Shaping an antibody against a Bradyrhizobium HIRAN domain

How does a binder grip a surface that mixes positive charge, aromatic rings and exposed backbone? Each invites different chemistry, and polar groups that give up water need new partners in return. This site, on a HIRAN domain-containing protein from Bradyrhizobium, poses that problem to an antibody Fv. All structures and binding outcomes here are computed predictions, and none has been measured.

The target sequence is: MKNLYTIVGMKHRPGASGIVAAMKAGEPLTLRRDPNNEHDRFAVQVWCRDVHVAFIKGSEVQPLAVAMDASNELMRPATLVYDGTRWPLAEVDDG

The starting design is: VH: EVQLVESGGGVVQPGRSLRLSCAASGFTISDADMHWVRQAPGKGLEWVAVIYWLRGDKYYADSVKGRFTISRDNSKSTLYLQMNNLRAEDTAVYYCARSDIDDGWIKLTAYDALHYWGQGTLVTVSS VL: QSVLTQPPSVSAAPGQKVTISCSGSSSLIESNEISWYQQLPGTAPKLLIYDDDERPSGIPDRFSGSKSGTSATLGITGLQTGDEADYYCGTEDTSQRRFVFGGGTKLTVL

Modelled complex:
């Protein structure tokens, strides 16, 4: 079962908006659990290759973070989606 | 301080073209969704077009699709509306507007709202 | 015709309360956040309410927003003659990737 998550925070990270804007839909992302985040203990980082470009939107992230913690997963693959909304999305297969 | 100032309005004959500008200050224009909204004399607000912040994706009202083009020049901090093949029903005050997007670290506070508006510029299409 | 329906006019006396409705399909009203705009005569619109019920800085709390089912409501208490204006609801229609406004409501303060 695939889920879509909004990715945010790109404009607060140097160069991240340019990296994401240049990516094509379907290109790989890596999700990294960030349990020690000072703002949200459920934080999940979004990485493009070796660059931390974004976070999963805080209002959407908790079920994903709980599932990753329950599976002892610190990383999970995802793919970039542009579905015509103004926000880029990460597609995650959590089947 | 966020400011939006439209210019380029005037009187023009049907079938002609006009380009509107919106000078933006107090923010980086590519960090926000930018819109054009128009209001015909004595009528309500009509959304015209948007250019999205991240990739510059563009969307239009059906009434202007194929005739109007929204664009931006980030180096000049300016939003544009190129209006081709103008018709009498395009007569309106044209406003530029900004959606206030604050995508802080984790908390997305992007609003489906037009937070900042310019003063408008009048376009009159008449023979 | 607007896909968001507002009454064409409402009126009330100074000091009273008025509500302005905005109704539409489930895909517009229930699925999206509603915003409200005030347009005083001869001026540009101004945002009053966003995200269904939030006020931007500088908007007094006598302006309020709410949403129930397929209807959103702007409430204005303690009416003043300076509140005479046109009021519009708006929302992003994410299925069509467009912004839409209601037809507008003229408020008269008697």
């Amino acid at each position: 079962m695939k889920n879509l998550y909004t990715i945010v925070g790109m404009k607060h990270r140097p160069g991240a908006s340019g990296i994401v804007a240049a990516m094509k839909a379907g290109e790989p992302l890596t999700l990294r659990r960030d349990p020690n985040n000072e703002h949200d203990r459920f934080a999940v980082q979004v990485w493009c290759r070796d660059v931390h470009v974004a976070f999963i939107k805080g209002s959407e992230v908790q079920p994903l973070a709980v599932a990753m913690d329950a599976s002892n997963e610190l990383m999970r693959p995802a793919t970039l989606v542009y579905d015509g909304t103004r926000w880029p999305l990460a597609e995650v297969d959590d089947g | 301080e966020v400011q939006l100032v439209e210019s380029g309005g005037g009187v023009v004959q049907p079938g002609r073209s006009l380009r509107l500008s919106c000078a933006a200050s107090g923010f980086t224009i590519s960090d926000a969704d930018m819109h054009w909204v128009r209001q015909a004399p004595g009528k309500g607000l009509e959304w015209v077009a948007v250019i999205y912040w991240l990739r510059g994706d563009k969307y239009y009202a059906d009434s202007v699709k194929g005739r109007f083009t929204i664009s931006r020049d980030n180096s000049k901090s300016t939003l544009y509306l190129q209006m081709n093949n103008l018709r009498a029903e395009d007569t309106a005050v044209y406003y530029c507007a900004r959606s206030d997007i604050d995508d802080g670290w984790i908390k997305l506070t992007a609003y489906d709202a037009l937070h900042y508006w310019g003063q408008g510029t009048l376009v009159t299409v008449s023979s | 015709q607007s896909v968001l329906t507002q009454p064409p006019s409402v009126s009330a006396a100074p000091g009273q309360k008025v509500t302005i409705s905005c109704s539409g399909s489930s895909s517009l009203i229930e699925s999206n956040e509603i915003s409200w705009y005030q347009q005083l005569p001869g001026t540009a619109p101004k945002l009053l309410i966003y995200d269904d019920d939030e006020r931007p800085s500088g908007i007094p709390d006598r302006f309020s927003g709410s949403k129930s089912g397929t209807s959103a409501t702007l409430g204005i208490t303690g009416l003043q003659t300076g509140d005479e204006a046109d009021y519009y609801c708006g929302t992003e229609d994410t299925s069509q990737r467009r912004f839409v406004f209601g037809g507008g409501t003229k408020l008269t303060v008697l």

Binder residues are marked HC (heavy chain) or LC (light chain) and numbered sequentially along each chain, not by an antibody scheme. Unmarked residues belong to the target.

At the start, Arg86, in a target loop, forms salt bridges with HC Asp33, HC Asp112 and LC Glu92. Neighbouring Trp87 lies against HC Trp53 and several residues of CDR-H3, the third heavy-chain binding loop. Each variant is made from, and compared with, the best design so far, called the incumbent.

Valine in place of HC Arg55, with glutamine in place of HC Gly104, is worth examining because it impairs predicted binding. In the incumbent, the CDR-H2 arginine rests against Ala21 and Tyr82, while the CDR-H3 glycine grazes Val8 and His12. The variant has no reliable bound structure. Valine may be too short to replace the arginine's reach, but the two substitutions cannot be separated.

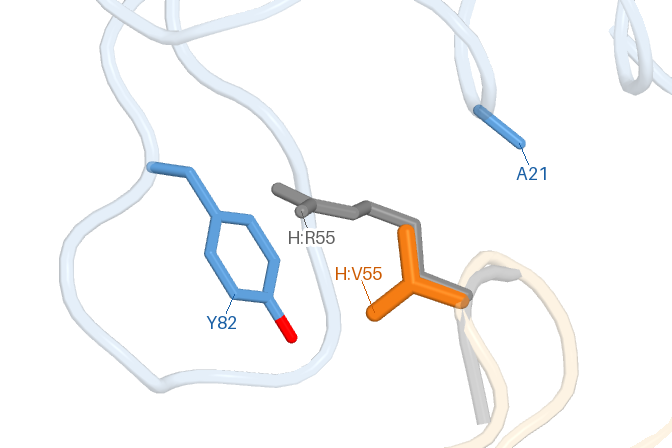
Valine in place of HC Arg55 near Ala21 and Tyr82, with the old side chain gray, the new one orange and target residues blue. Here and below, any dashes link polar atoms that lie close in one sampled model; some don't hold up in repeat predictions, and the text doesn't count them.

If the binder is given histidine in place of HC Tyr59 and arginine in place of HC Gly104, it is expected to bind about the same. Histidine preserves the CDR-H2 tyrosine's hydrogen bond to the Gly84 backbone. The arginine settles against His12, which also gains a hydrogen bond from HC Asp103. There is evidently room for a long side chain here, yet the added contacts bring no net benefit, and the incumbent stays.

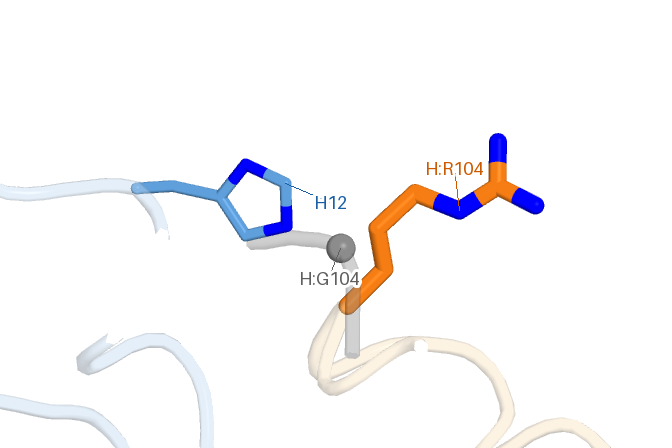
Arginine in place of HC Gly104, beside His12.

Once phenylalanines are put in place of HC Tyr52 and HC Tyr59, the binder is predicted to bind much as before. Both CDR-H2 rings lose their hydroxyls. The first keeps Arg86 but leaves Thr85, and the second trades its Gly84 hydrogen bond for simple contact. The backbone of HC Tyr111 also loses its bond to Arg86. The hydroxyls seem dispensable, though removing them earns no promotion.

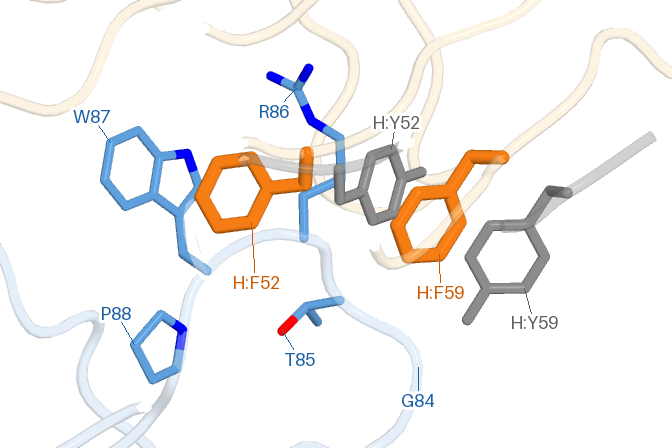
Phenylalanines in place of HC Tyr52 and HC Tyr59, by the target segment from Gly84 to Pro88.

With tryptophan in place of HC Leu54 and leucine in place of HC Asp112, predicted affinity decreases. The original CDR-H2 leucine nestles among Ser17, Ala21 and Pro88, and the CDR-H3 aspartate pairs with Arg86. The variant cannot be placed with confidence. Crowding by the large indole, loss of the salt bridge, or both could be responsible.

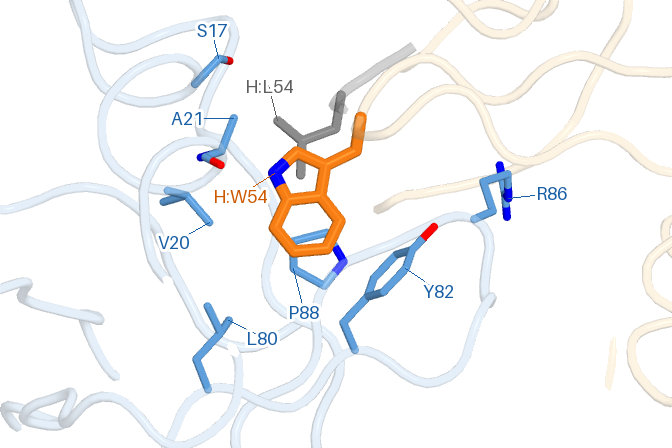
Tryptophan in place of HC Leu54, among target residues including Ser17, Ala21 and Pro88.

Tyrosine in place of HC Ala110 deserves a look because it hardly moves predicted binding. The CDR-H3 alanine touches Trp87. Tyrosine keeps that contact, lies against Arg86 and hydrogen-bonds to it. Burying a larger, partly polar group may cost as much as these contacts return, and the alanine stays.

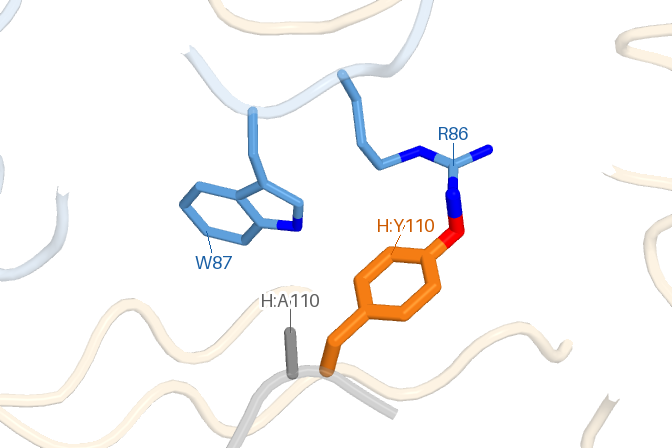
Tyrosine in place of HC Ala110, with Arg86 and Trp87.

Given only phenylalanine in place of HC Tyr59, the binder is predicted to bind about as well as before. The hydrogen bond to Gly84 gives way to a glancing contact, and HC Tyr52 slips off Thr85. This isolates one of the earlier substitutions and suggests that the bond adds little, perhaps because water serves that backbone equally well. The incumbent is unchanged.

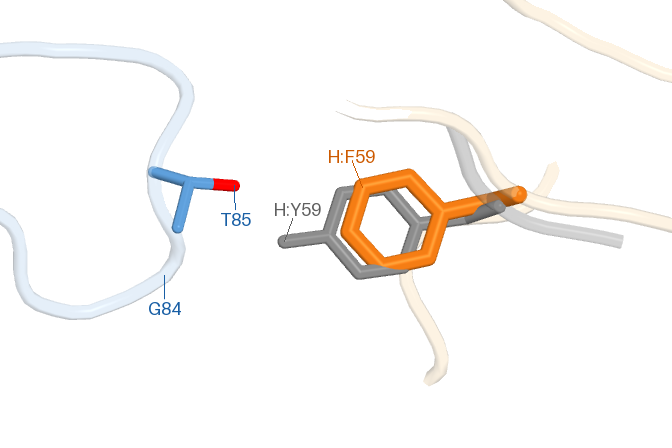
Phenylalanine in place of HC Tyr59, near Gly84 and Thr85.

Once it carries leucine in place of HC Asp103 and tyrosine in place of HC Ile106, the binder is expected to hold the target more loosely. In the incumbent, this CDR-H3 aspartate hydrogen-bonds to the Gly9 backbone and lies against Lys11 and Trp87, whereas the isoleucine has no lasting contact. No dependable complex emerges. Leucine's inability to hydrogen-bond through its side chain is a plausible cause, although the tyrosine could also interfere.

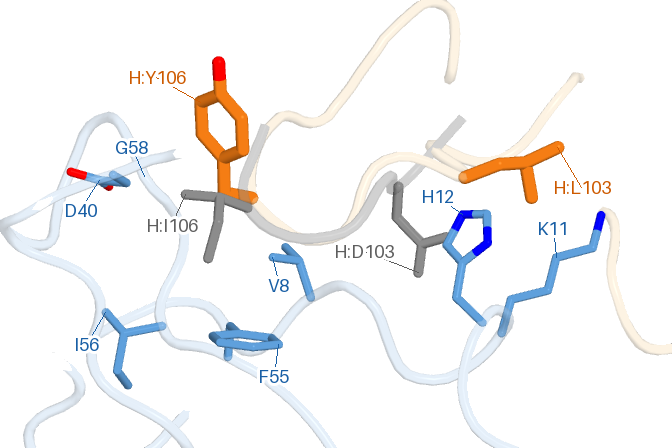
Leucine in place of HC Asp103 and tyrosine in place of HC Ile106, with target residues including Val8, Lys11, His12 and Phe55.

With arginine in place of HC Asp103 and glutamate in place of HC Ile106, computed affinity falls. Again the bound arrangement is uncertain. Arginine puts a long, positive side chain beside Lys11, where a short, negative one sat. Both variants at these positions remove the carboxylate, which points to its importance, but both also replace the isoleucine.

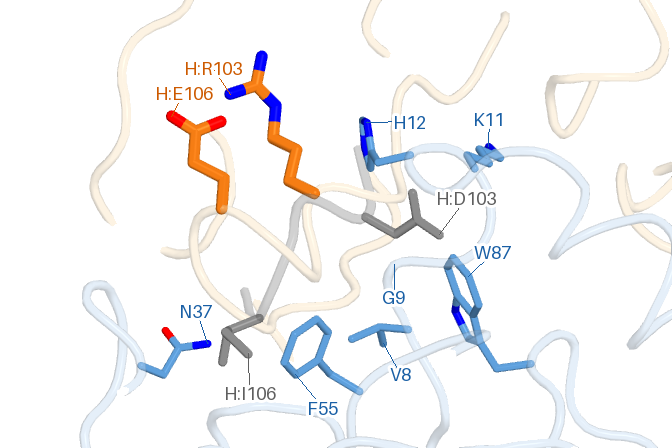
Arginine in place of HC Asp103 and glutamate in place of HC Ile106, with target residues including Gly9, Lys11, Phe55 and Trp87.

Serine in place of HC Gly104 is instructive because it leaves predicted binding about where it was. Like glycine, it only brushes Val8 and His12, and it is not kept. With both serine and arginine tolerated, the loop does not seem to need glycine's flexibility. That shifts suspicion in the first variant toward the valine, without clearing the glutamine.

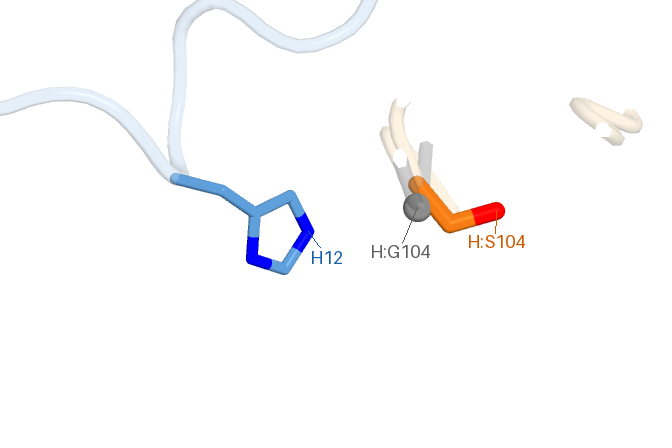
Serine in place of HC Gly104, beside His12.

If the binder receives isoleucine in place of HC Asp33, it is expected to bind far worse. This CDR-H1 aspartate forms a salt bridge with Arg86, and without it no convincing complex is found. Here a single substitution is responsible. A branched hydrocarbon can neither balance the arginine's charge nor accept its hydrogen bonds, which probably explains the loss.

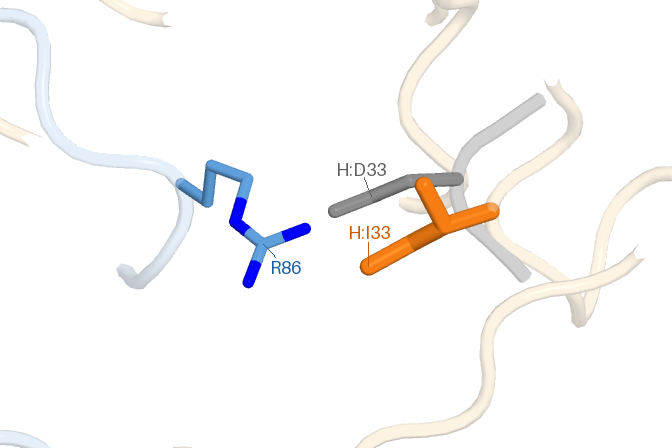
Isoleucine in place of HC Asp33, by Arg86.

Once it has tryptophan in place of HC Arg55 and tyrosine in place of HC Ala110, the binder is modelled as binding about as before. Tryptophan keeps Ala21 and Tyr82, adds Pro88 and hydrogen-bonds to the Ala21 backbone. Tyrosine again engages Arg86 and Trp87. Meanwhile HC Asp31 leaves Lys11, HC Leu54 leaves Ser17, and HC Tyr111 loses its bond to Arg86. Local gains appear to be offset elsewhere, and the incumbent stands.

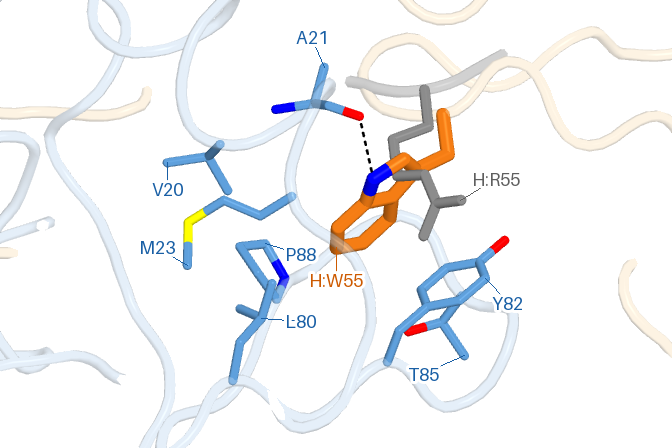
Tryptophan in place of HC Arg55, with target residues including Ala21, Tyr82 and Pro88.

With tyrosine in place of HC Lys107 and asparagine in place of HC Leu108, affinity is predicted to increase. In CDR-H3, the lysine has no steady partner, and the tyrosine merely skims Lys57. Asparagine keeps the leucine's contacts with Lys57 and Trp87, reaches Val8 and hydrogen-bonds to Lys57. An amide may suit that charged neighbour better than a hydrocarbon, and removing the binder's lysine may ease repulsion, so neither substitution can claim sole credit.

Elsewhere, HC Trp53 gains Arg86, HC Leu54 gains Met10 and HC Asp103 gains Val8. HC Arg55 leaves Ala21, and Arg86 loses its bonds to HC Tyr111 and HC Asp112, suggesting that this particular salt bridge is expendable. The variant becomes the incumbent, and both substitutions carry forward.

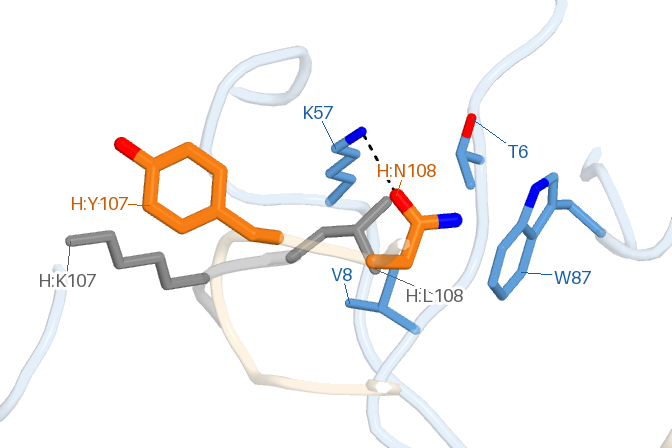
Tyrosine in place of HC Lys107 and asparagine in place of HC Leu108, with Thr6, Val8, Lys57 and Trp87.

Serine in place of HC Asp31, with leucine in place of HC Tyr52, merits attention because it severely impairs predicted binding. In the new incumbent, the CDR-H1 aspartate lies against Lys11 and bonds to it through its own backbone. Serine retains only the bond. Leucine abandons the tyrosine's contact with Arg86 and just grazes Gly84 and Thr85. HC Trp53 also loses Arg86 and HC Asp103 loses Val8, though HC Ile106 finds Phe55. Since phenylalanine is tolerated at HC 52, a flat ring against the arginine may matter, but so may the lost charge near Lys11.

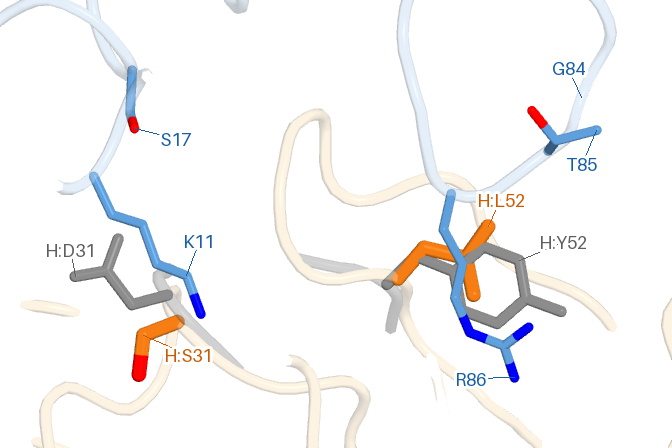
Serine in place of HC Asp31 and leucine in place of HC Tyr52, with target residues including Lys11, Gly84, Thr85 and Arg86.

Given glutamine in place of HC Asp33, the binder is predicted to bind worse. Glutamine still lies against Arg86, but a neutral amide cannot form the salt bridge. HC Arg55 regains Ala21 and HC Ile106 meets His39 and Asp40, while HC Asp103 loses Val8. Polarity alone seems insufficient here, so the aspartate stays.

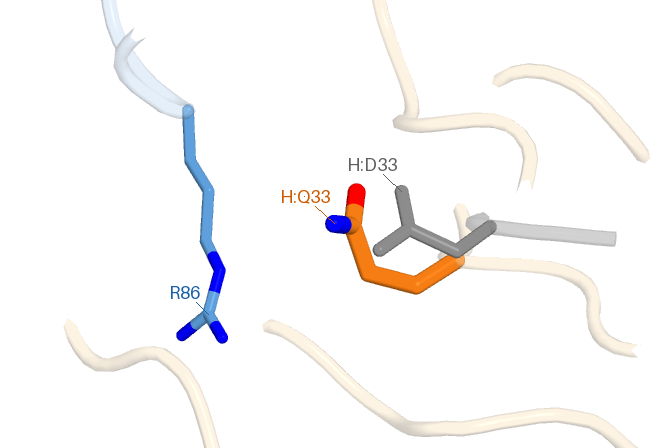
Glutamine in place of HC Asp33, against Arg86.

Once glycine stands in place of HC Asp102 and arginine in place of LC Glu92, the binder is predicted to bind far more loosely. The CDR-H3 aspartate only brushes Trp87, but the glutamate, in CDR-L3, forms a salt bridge with Arg86. The variant yields no trustworthy complex. Setting arginine against arginine is the likelier culprit, although glycine could also unsettle the heavy-chain loop.

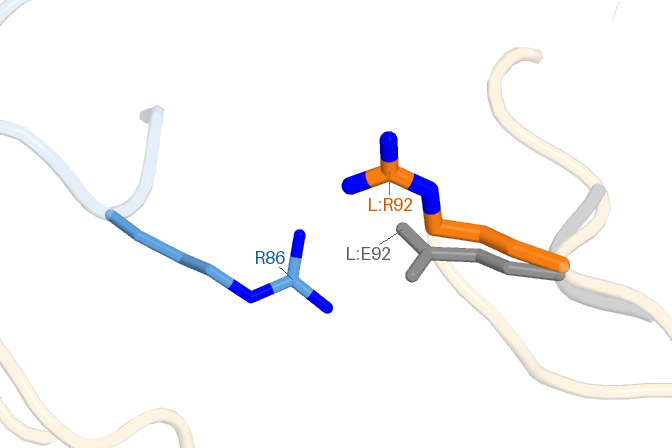
Arginine in place of LC Glu92 near Arg86, with the variant laid onto the incumbent's pose.

With glycine in place of HC Asp31 and glutamate in place of HC Asp33, affinity is expected to drop steeply. The incumbent's aspartates engage Lys11 and Arg86 respectively, and the variant's position on the target is unresolved. Glutamate keeps the charge but may carry it too far for a good salt bridge. Glycine removes the side chain beside Lys11, however, so length is not established as the cause.

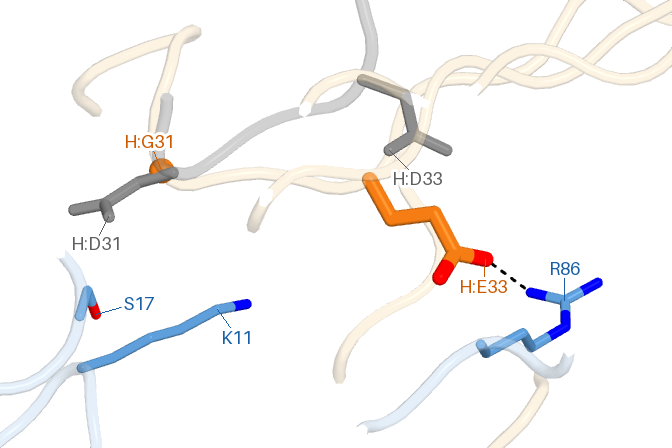
Glycine in place of HC Asp31 and glutamate in place of HC Asp33, with Lys11, Ser17 and Arg86.

Lysine in place of LC Thr94 is worth a look because it improves predicted binding. Neither residue at this CDR-L3 position makes steady contact with the target. The gains appear in CDR-H3: HC Asp103 hydrogen-bonds to Trp87, HC Trp105 forms a backbone-to-backbone bond with Gly58, and HC Ala110 gains contact with Trp87. The effect seems indirect, and the contacts do not explain how it arises. This variant becomes the incumbent.

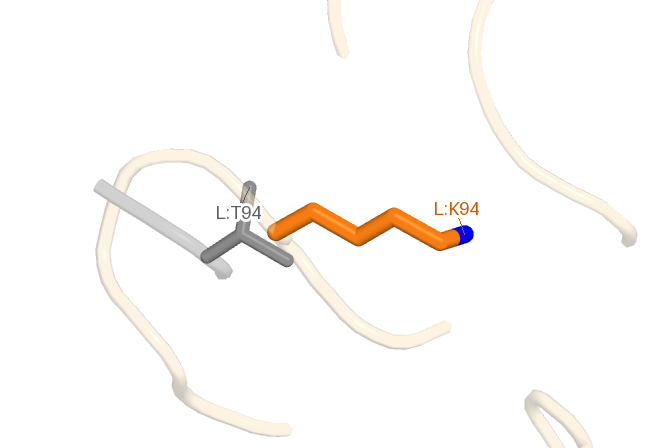
Lysine in place of LC Thr94, with no target residue close enough to be drawn.

That incumbent is the best design overall, carrying HC Tyr107, HC Asn108 and LC Lys94. It is predicted to bind far better than the starting design, with moderate confidence in its modelled interface.

Its sequence is: VH: EVQLVESGGGVVQPGRSLRLSCAASGFTISDADMHWVRQAPGKGLEWVAVIYWLRGDKYYADSVKGRFTISRDNSKSTLYLQMNNLRAEDTAVYYCARSDIDDGWIYNTAYDALHYWGQGTLVTVSS VL: QSVLTQPPSVSAAPGQKVTISCSGSSSLIESNEISWYQQLPGTAPKLLIYDDDERPSGIPDRFSGSKSGTSATLGITGLQTGDEADYYCGTEDKSQRRFVFGGGTKLTVL

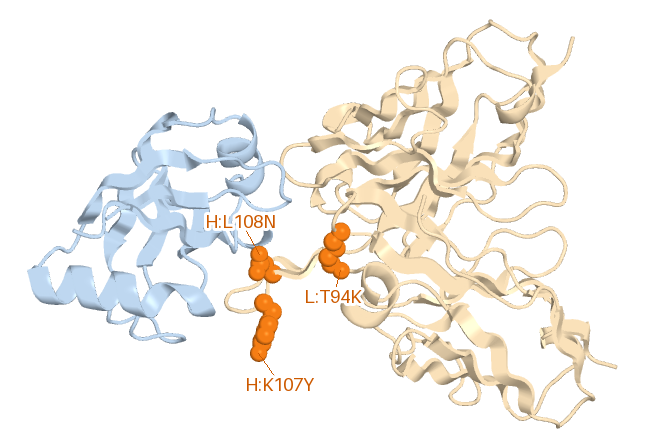
The whole final complex, with the target pale blue, the binder pale orange and side chains that differ from the start as orange spheres.

The predictions favor, above all, negative charge around Arg86. The evidence is firmest for aspartate at HC 33, with glutamate at LC 92 as the other partner and an aromatic ring at HC 52 alongside. Near Lys11, they favor keeping HC Asp31 and HC Asp103, the latter bonding to the backbone from Gly9 to Lys11, though neither is tested alone. HC Trp53, HC Ile101 and HC Ala110 supply nonpolar surface for Trp87, HC Leu54 fits by Ala21 and Pro88, and HC Trp105 covers Phe55. Near Lys57, tyrosine at HC 107 and asparagine at HC 108 are favored as a pair, and lysine at LC 94 helps from a distance.

The same predictions argue against neutralizing or reversing the charges at HC 33, HC 103 and LC 92, and counsel caution with a bulky residue at HC 54 or a short one at HC 55. HC 59, HC 104 and HC 110 tolerate some change, but extra contacts there bring no predicted gain.